The target is adenosine 5'-phosphosulfate reductase from Betaproteobacteria, an enzyme of sulfate assimilation, and the sequence here may be just one domain of it. The site is a mostly helical surface mixing hydrophobic, polar and charged side chains.

Target: MNIVNFRLNSFVKTVLDALNNIVTDYKPAVFASSLAAEDMVLTDLILRNNFDINIFTLNTGRLHSETLNMLNKIYLTYKYKIKVYYPLNSEVNNYIFKNGINAFYDSVQMRKKCCYIRKVKPLKKALIGNKSWITGQRRTQSITRSNLVLKEKDIIHNGIIKFNPLYNWLEKDIWNYINTYNVPYNTLYDNGYLSIGCEPCTRPTEKGKDIRSGRWWWENSNIKECGLHVLDGKLIRIKSQKGI

Starting design, a 93-residue minibinder: RSLYALFREAMSPDRIASPRADELVAEIGRQARDIYFAQLLLNLKLSQAPAWRRRSRARRRGYRRVMRRLIRIAARFSPRIGRRYRRAFRAVQ

Predicted complex (target, then binder):
Amino acid sequence: MNIVNFRLNSFVKTVLDALNNIVTDYKPAVFASSLAAEDMVLTDLILRNNFDINIFTLNTGRLHSETLNMLNKIYLTYKYKIKVYYPLNSEVNNYIFKNGINAFYDSVQMRKKCCYIRKVKPLKKALIGNKSWITGQRRTQSITRSNLVLKEKDIIHNGIIKFNPLYNWLEKDIWNYINTYNVPYNTLYDNGYLSIGCEPCTRPTEKGKDIRSGRWWWENSNIKECGLHVLDGKLIRIKSQKGI
Amino acid sequence: RSLYALFREAMSPDRIASPRADELVAEIGRQARDIYFAQLLLNLKLSQAPAWRRRSRARRRGYRRVMRRLIRIAARFSPRIGRRYRRAFRAVQ
């Protein structure tokens, strides 16, 4: 084993410097963890160094059991209880009553309404009272993230400062860290998953396909030719180079 | 106070040659719960070793002292890993 990994160490140092800046100048700060591999790198760095940053996750009510089990793995490893936010039960029940339990398969509008109730509203609640928040997002996760930067003003959340310390990490850098420092991770990654969201909206990524191709896979156009497709109207990638 | 902040202060030009650096490294040693923490700090500093060679004699001596103490912290958790870090540290001096 090579003790001196210059690339990984340079990336880790940049993250530690950012986390130190956050706790010095941008408290109160919270880290929004989806319990994904990227989020476990940040969890390890935050908890192992005792940074004063609160970690939370959103339990949508539709997560894989393997994802929920990450809360137990984190407690056993770090003796830390991640704060869990839930959607408002009455809104979930009303959505199901009016539209059906799996209505998010019926249209993009129904899927966005589901995500609003189960993710967007609980996220807004979790951010209240904080000067900054942190994500594990990376540029190479999707075309919508290709211009992601380390630090930005988050207009959607009332100008709270958003930090993306892993913005320039590659997938290999994530796994190099996890393996080097024996970081717990979701076992679904051992079963062909490269991007993990809610269980009914996630399936294993096909070999050679974009990392997020298993997310909302039913929402493509019937003639889509790209490795990545975003149906909310902002980004569409055609798989064929001729149609790009 | 985060352990990374303790480490940064201990290694700073203002502290590295003083008894304050020793106090900060001792606190790091008290808070370390496994080898992965000591491994993280050692990996960071070993990748930066060339920069400290341009410092004063007192700062270079302080740097060596702090590094040896961090390696001893790692060796508490694994003597084998401690020996590997001692070799790596010797190789970059």
């Amino acid at each position: 084993m090579n003790i001196v990994n210059f690339r990984l160490n340079s990336f880790v140092k940049t993250v530690l410097d950012a986390l130190n800046n956050i706790v010095t100048d941008y408290k109160p700060a919270v880290f929004a963890s989806s319990l994904a591999a990227e989020d476990m790198v940040l969890t390890d760095l935050i908890l192992r160094n005792n940074f004063d940053i609160n970690i939370f996750t959103l339990n949508t009510g539709r997560l894989h059991s393997e994802t929920l089990n990450m809360l137990n793995k984190i407690y056993l490893t770090y003796k830390y209880k991640i704060k869990v936010y839930y959607p408002l039960n009455s809104e979930v029940n009303n959505y199901i009553f009016k539209n059906g339990i799996n209505a998010f398969y019926d249209s993009v509008q129904m899927r966005k309404k589901c995500c609003y109730i189960r993710k967007v509203k609980p996220l807004k609640k979790a951010l209240i009272g904080n000067k900054s928040w942190i994500t594990g997002q990376r540029r190479t996760q999707s075309i919508t993230r290709s211009n992601l930067v380390l630090k930005e003003k988050d207009i959607i959340h009332n100008g709270i400062i958003k930090f993306n310390p892993l913005y320039n990490w590659l997938e290999k850098d994530i796994w190099n860290y996890i393996n080097t420092y024996n970081v717990p991770y979701n076992t679904l990654y051992d079963n062909g998953y490269l991007s993990i969201g809610c269980e009914p909206c996630t399936r294993p990524t096909e070999k050679g396909k974009d990392i997020r191709s298993g997310r909302w896979w039913w929402e493509n156009s019937n003639i889509k030719e790209c490795g990545l497709h975003v149906l909310d109207g902002k980004l569409i990638r055609i798989k064929s180079q001729k149609g790009i | 106070r985060s352990l990374y902040a303790l480490f940064r202060e201990a290694m700073s030009p203002d502290r590295i040659a003083s008894p304050r650096a020793d106090e900060l490294v001792a606190e790091i040693g008290r808070q370390a719960r496994d080898i992965y923490f000591a491994q993280l700090l050692l990996n960071l500093k070993l990748s930066q070793a060339p920069a400290w060679r341009r410092r004063s004699r007192a700062r270079r001596r302080g740097y060596r002292r702090v590094m040896r103490r961090l390696i001893r912290i790692a060796a508490r958790f694994s003597p084998r890993i401690g020996r590997r870090y001692r070799r790596a540290f010797r190789a970059v001096q």

Every structure here is computed, and each gain, loss or lack of change is an estimate rather than a measurement.

The first candidate makes L46→M and S47→V in the binder's third helix, where L46 grazes target I3 and V4, and S47 rests against target F6 and N9. The predicted effect is negative. V47 keeps the serine's neighbors, while M46 finds no steady partner. Losing the hydroxyl or the leucine's light touch could each be responsible.

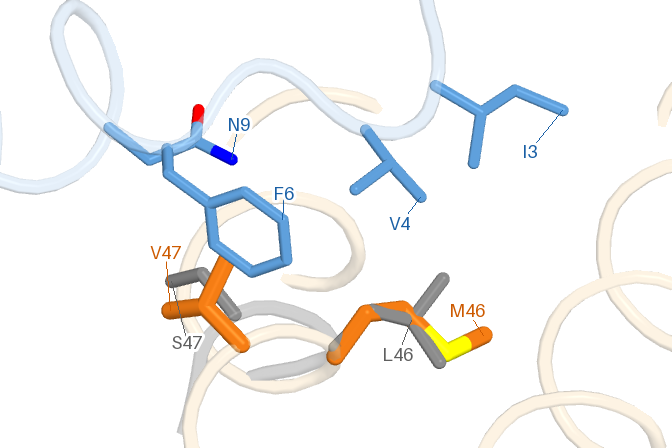
S47→V and L46→M by target I3, V4, F6 and N9, with old side chains gray, new ones orange and target residues blue. Here and below, any dashes link polar atoms that lie close in one sampled model; the discussion ignores those that don't recur across predictions.

Next come Y4→S, L40→W, N43→L and S47→Y. Binder Y4 lies against target L16, D17, N20, N49 and F51, hydrogen-bonding to D17. L40 meets target L45 and Y181, N43 hydrogen-bonds to target N9 and Y181, and S47 adjoins target F6 and N9. The set is predicted to be very harmful. No reliable binding arrangement emerges, and with so much of the interface altered, no single cause stands out.

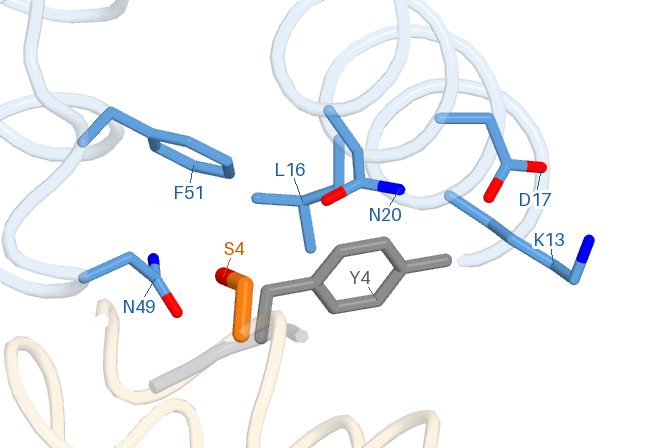
Y4→S, laid onto the earlier pose, near target L16, D17, N20 and F51.

L46→F alone replaces the leucine that brushes target I3 and V4. Its predicted effect is strongly negative, and the binder can no longer be placed with confidence. The ring may not fit, though such light contacts hardly explain the loss.

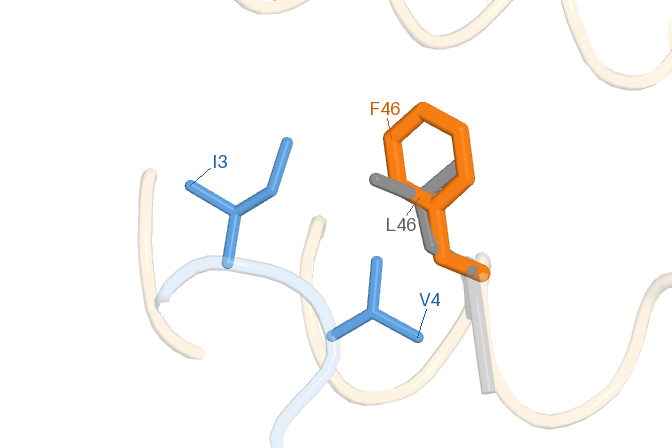
L46→F beside target I3 and V4.

R33→E and Q48→L change peripheral binder residues: R33 skims target L47 and N50, and Q48 just reaches target K13. Together they are predicted to be very harmful, leaving the docking uncertain. One reverses a charge and the other removes a polar group, but the original contacts reveal little about the cause.

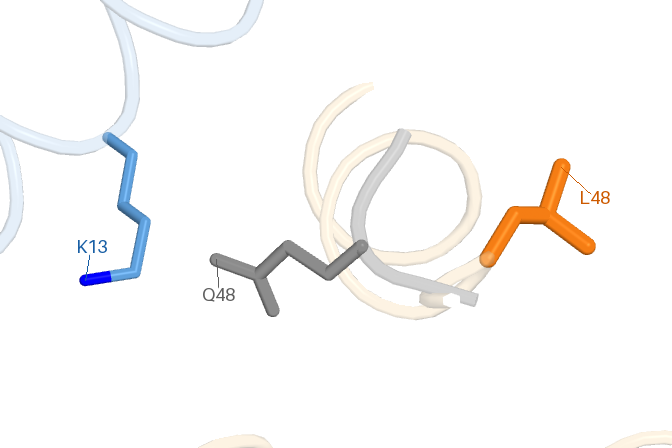
Q48→L, overlaid on the earlier pose, beside target K13.

Y4→A removes the ring lying among target L16, N20, N49 and F51, and the hydrogen bond to D17. The predicted effect is sharply negative, with no dependable pose. This isolates the tyrosine, which probably anchors the first helix by covering a patch that a methyl group cannot.

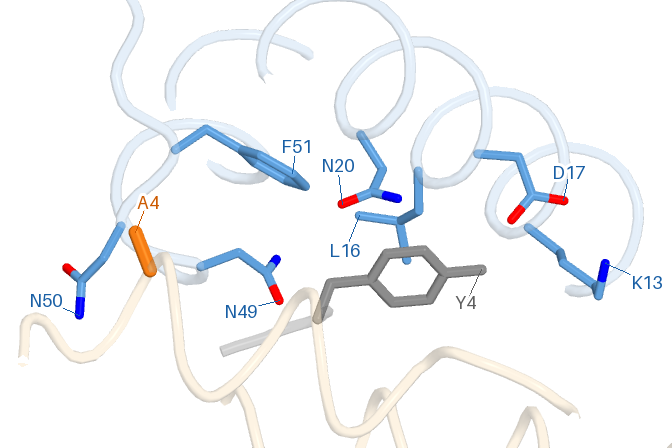
Y4→A, placed on the earlier pose, with target L16, D17, N20 and F51.

N43→L replaces the binder residue whose backbone hydrogen-bonds to target N9 and whose side chain bonds to target Y181. This is predicted to be very harmful, and the complex becomes uncertain. Leucine is similar in size but lacks the amide, so polarity seems to matter here.

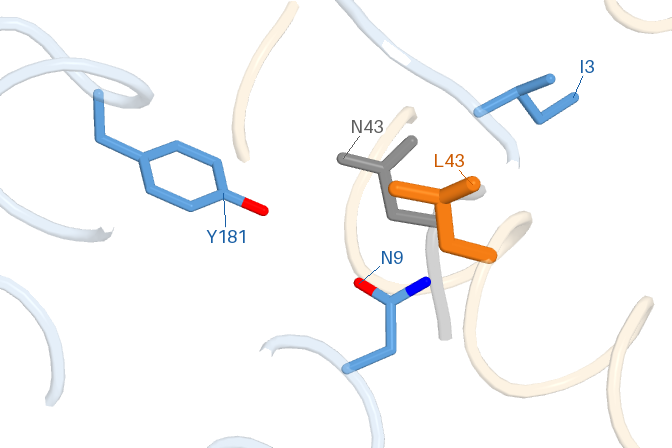
N43→L with target I3, N9 and Y181.

F37→A trims a third-helix ring that leans on target R48. The predicted effect is strongly positive, making this the best design so far. A37 only grazes R48, and binder Y4 stops packing against target N49. The contacts do not explain the gain, but perhaps the ring was crowding the arginine.

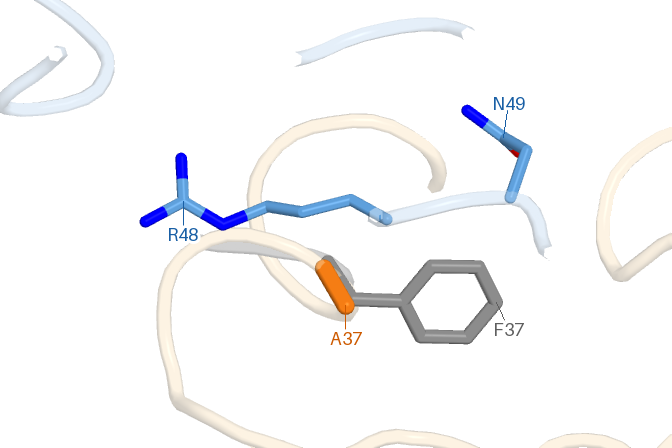
F37→A next to target R48 and N49.

With A37 in place, the next candidate makes R8→I and D34→G. Binder R8 now lightly touches target D17 and N20, while D34, in a loop, forms a salt bridge with target R48. The pair is predicted to be very harmful. I8 only brushes N20 and G34 has no lasting contact, although binder Y36 gains a hydrogen bond to target N182. Losing the polar link to R48 is one plausible cause.

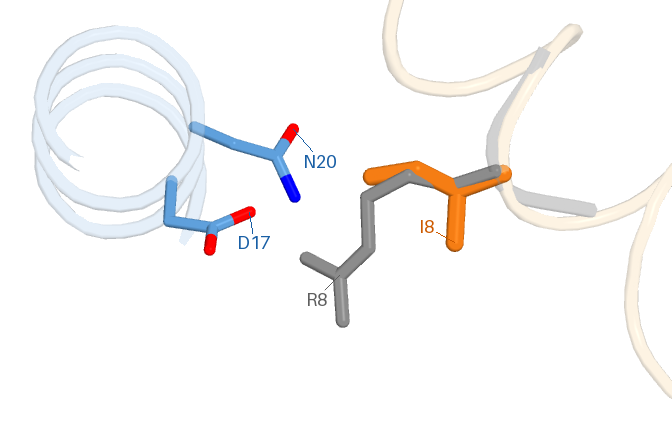
R8→I near target D17 and N20.

D34→R and A37→I alter both that salt-bridging aspartate and the alanine grazing target R48. The predicted effect is again strongly negative. R34 hydrogen-bonds to the backbone of target T77 but brings positive charge close to R48, while I37 skims R48 and N49. The binder shifts, losing packing against target V12, L45 and N182. Repulsion and renewed bulk may both contribute.

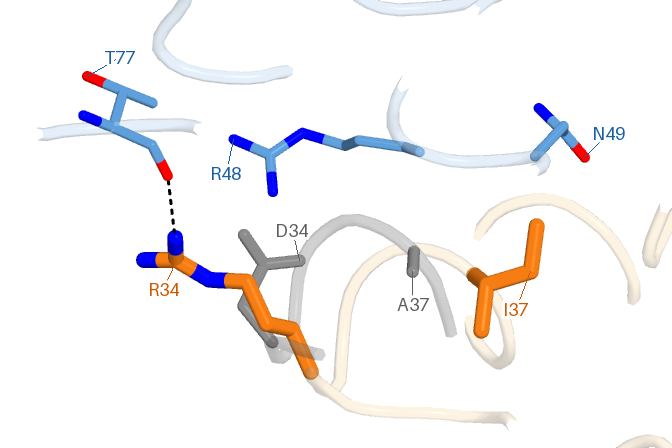
D34→R and A37→I with target R48, N49 and T77.

R8→Y and S47→M follow. Binder R8 is loosely beside target D17 and N20, and S47 now hydrogen-bonds to target N9 while touching F6. This candidate is predicted to be very harmful and has no trustworthy placement. Methionine cannot replace the hydroxyl's bond, though the tyrosine could also be at fault.

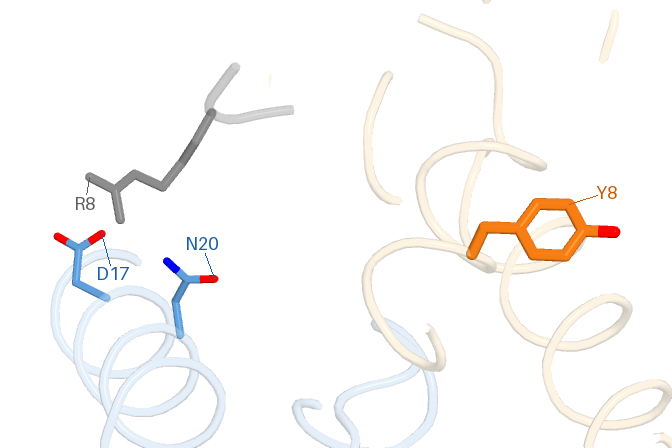
R8→Y, superposed on the earlier pose, near target D17 and N20.

L3→K changes a first-helix residue that rests on target N49 and shares a backbone-to-backbone hydrogen bond with it. The predicted effect is heavily negative, and the pose is unresolved. Lysine could make the same backbone bond, so its charge, not far from target R48, is the likelier problem.

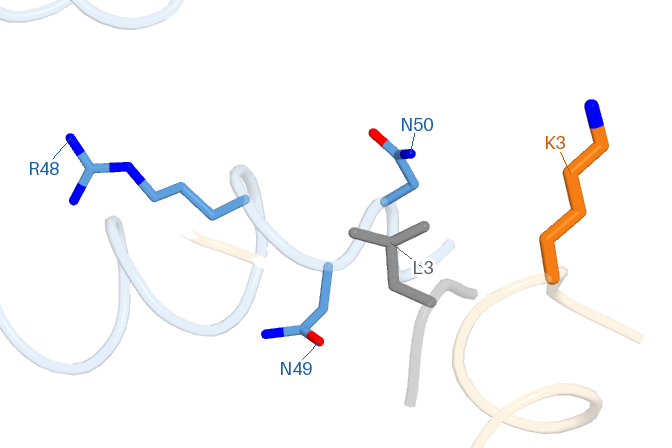
L3→K, laid onto the earlier pose, by target R48, N49 and N50.

D34→Y swaps the salt-bridge partner of target R48 for an aromatic residue. It is predicted to be very harmful, with no convincing docking. The lost interaction, the added bulk or both could account for this.

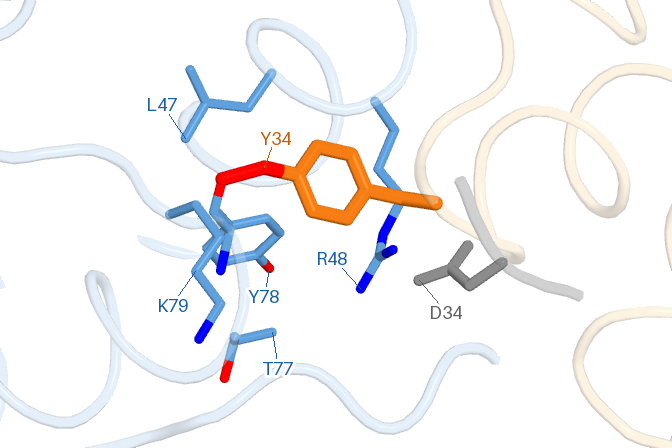
D34→Y among target L47, R48, T77, Y78 and K79.

Another candidate combines Y4→I, A5→Y, Q31→S and Y36→F. Binder Y4 covers the patch around target L16 and F51, A5 brushes target N20, Q31 hydrogen-bonds to target N50, and Y36 lies along target R48, Y181 and N182. The predicted effect is strongly negative, and no clear pose survives. Losing Y4 is a reasonable suspect, given the alanine result, but the other substitutions may contribute.

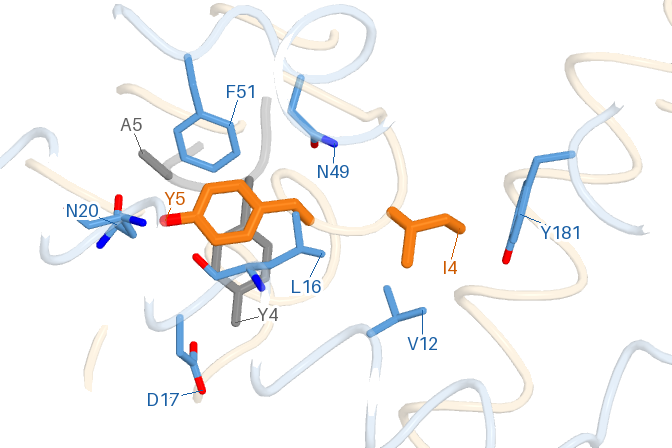
Y4→I and A5→Y, overlaid on the earlier pose, near target L16, D17, N20 and F51.

S2→N and L40→I are conservative substitutions. Binder S2 touches target F51, and L40 sits against target L45 and Y181. The pair is predicted to be helpful and becomes the best design so far. N2 keeps F51 and adds a hydrogen bond to target N20, I40 additionally reaches target R48, and binder L3 now meets target N50. A longer polar reach or a snugger hydrophobic fit could each explain the gain.

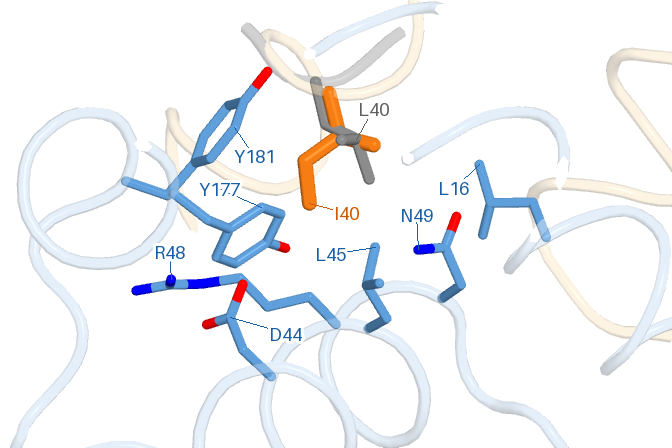
L40→I among target L45, R48, Y177 and Y181.

On this background come N2→I and A5→E, replacing the asparagine bonded to target N20 and the alanine that skims it. The predicted effect is strongly negative. I2 retains target F51 but loses the hydrogen bond, and E5 merely brushes target N20 and V23. Binder L3 and I40 also lose target N50 and L45, respectively. The amide may matter, though the new charge is a competing explanation.

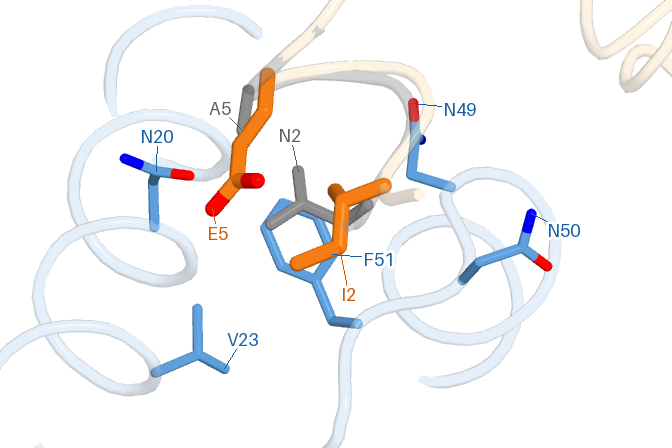
N2→I and A5→E by target N20, V23 and F51.

Y4→H and L44→I change the ring bonded to target D17 and a leucine lying against target K13. They are predicted to be very harmful. Yet H4 keeps the tyrosine's partners and hydrogen bond, and I44 still meets K13. Elsewhere, binder Y36 gains a bond to target N182, while packing against target N50 and L45 disappears. A subtly poorer fit is possible, but these contacts scarcely explain so large a drop.

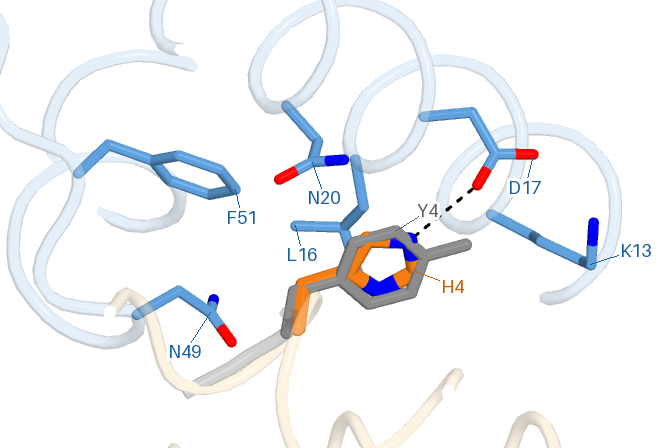
Y4→H with target L16, D17, N20 and F51.

The next candidate makes D34→S, I35→V, Q39→M and P50→I. Binder D34 is salt-bridged to target R48, Q39 just reaches target Y181, and I35 and P50 have no steady target contact. The predicted effect is positive, and all four enter the best design so far. S34 hydrogen-bonds to R48, so a full charge appears dispensable there. M39 settles against Y181, as suits a flexible nonpolar side chain beside a ring. V35 and I50 remain out of contact and might act through the fold, but no substitution can be credited individually.

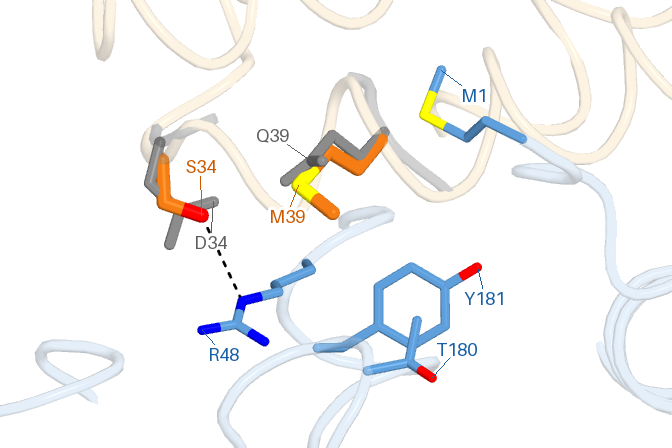
Q39→M and D34→S with target R48, T180 and Y181.

L3→A shortens the residue that touches target N49 and N50 and bonds to the N49 backbone. It is predicted to be harmless, about level with the best design so far, and is not carried forward. A3 loses N50 but keeps both its packing and its backbone bond with N49, suggesting that the main chain does most of the work.

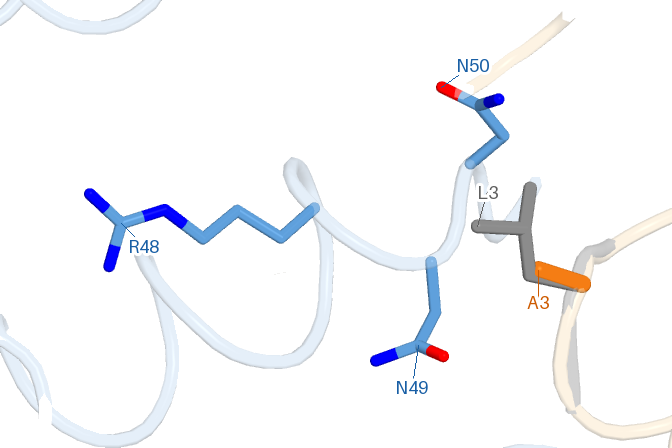
L3→A beside target R48, N49 and N50.

The best design overall carries S2→N, D34→S, I35→V, F37→A, Q39→M, L40→I and P50→I. It has a confidently modelled interface and is predicted to be far better than the start.

Final design: RNLYALFREAMSPDRIASPRADELVAEIGRQARSVYAAMILLNLKLSQAIAWRRRSRARRRGYRRVMRRLIRIAARFSPRIGRRYRRAFRAVQ

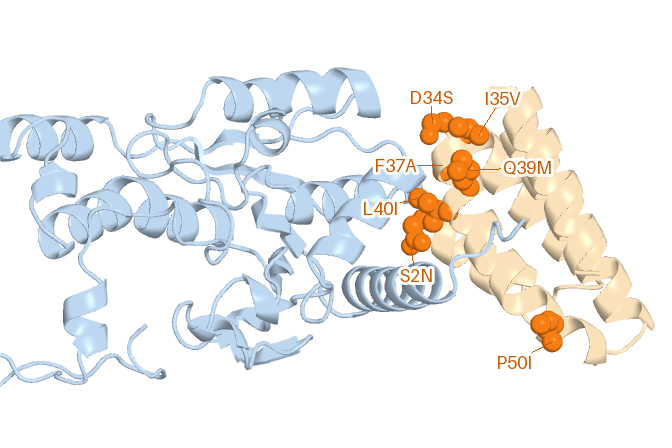
The whole final complex, with the target pale blue, the binder pale orange and side chains that differ from the start as orange spheres.

The predictions favor a binder that holds neighboring patches of this target. At the patch formed by target L16, D17, N20 and F51, they favor tyrosine at binder position 4, supported by asparagine at 2 and an uncharged residue at 3 whose backbone pairs with target N49. Around target L45 and Y181, the favored design offers Y36, nonpolar side chains at 39 and 40, and an amide at 43. Binder S47 adds a small hydrogen-bonding group beside target N9. Near target R48, the preference is for alanine at 37 and a compact hydrogen-bond acceptor, serine or aspartate, at 34.

The predictions argue against shrinking binder Y4, making 43 hydrophobic, putting aromatic bulk at 34, 37 or 46, and bringing positive charge near target R48. Preferences at binder positions 2, 39, 40 and 47, and for serine at 34, are less certain because they rest on combined substitutions.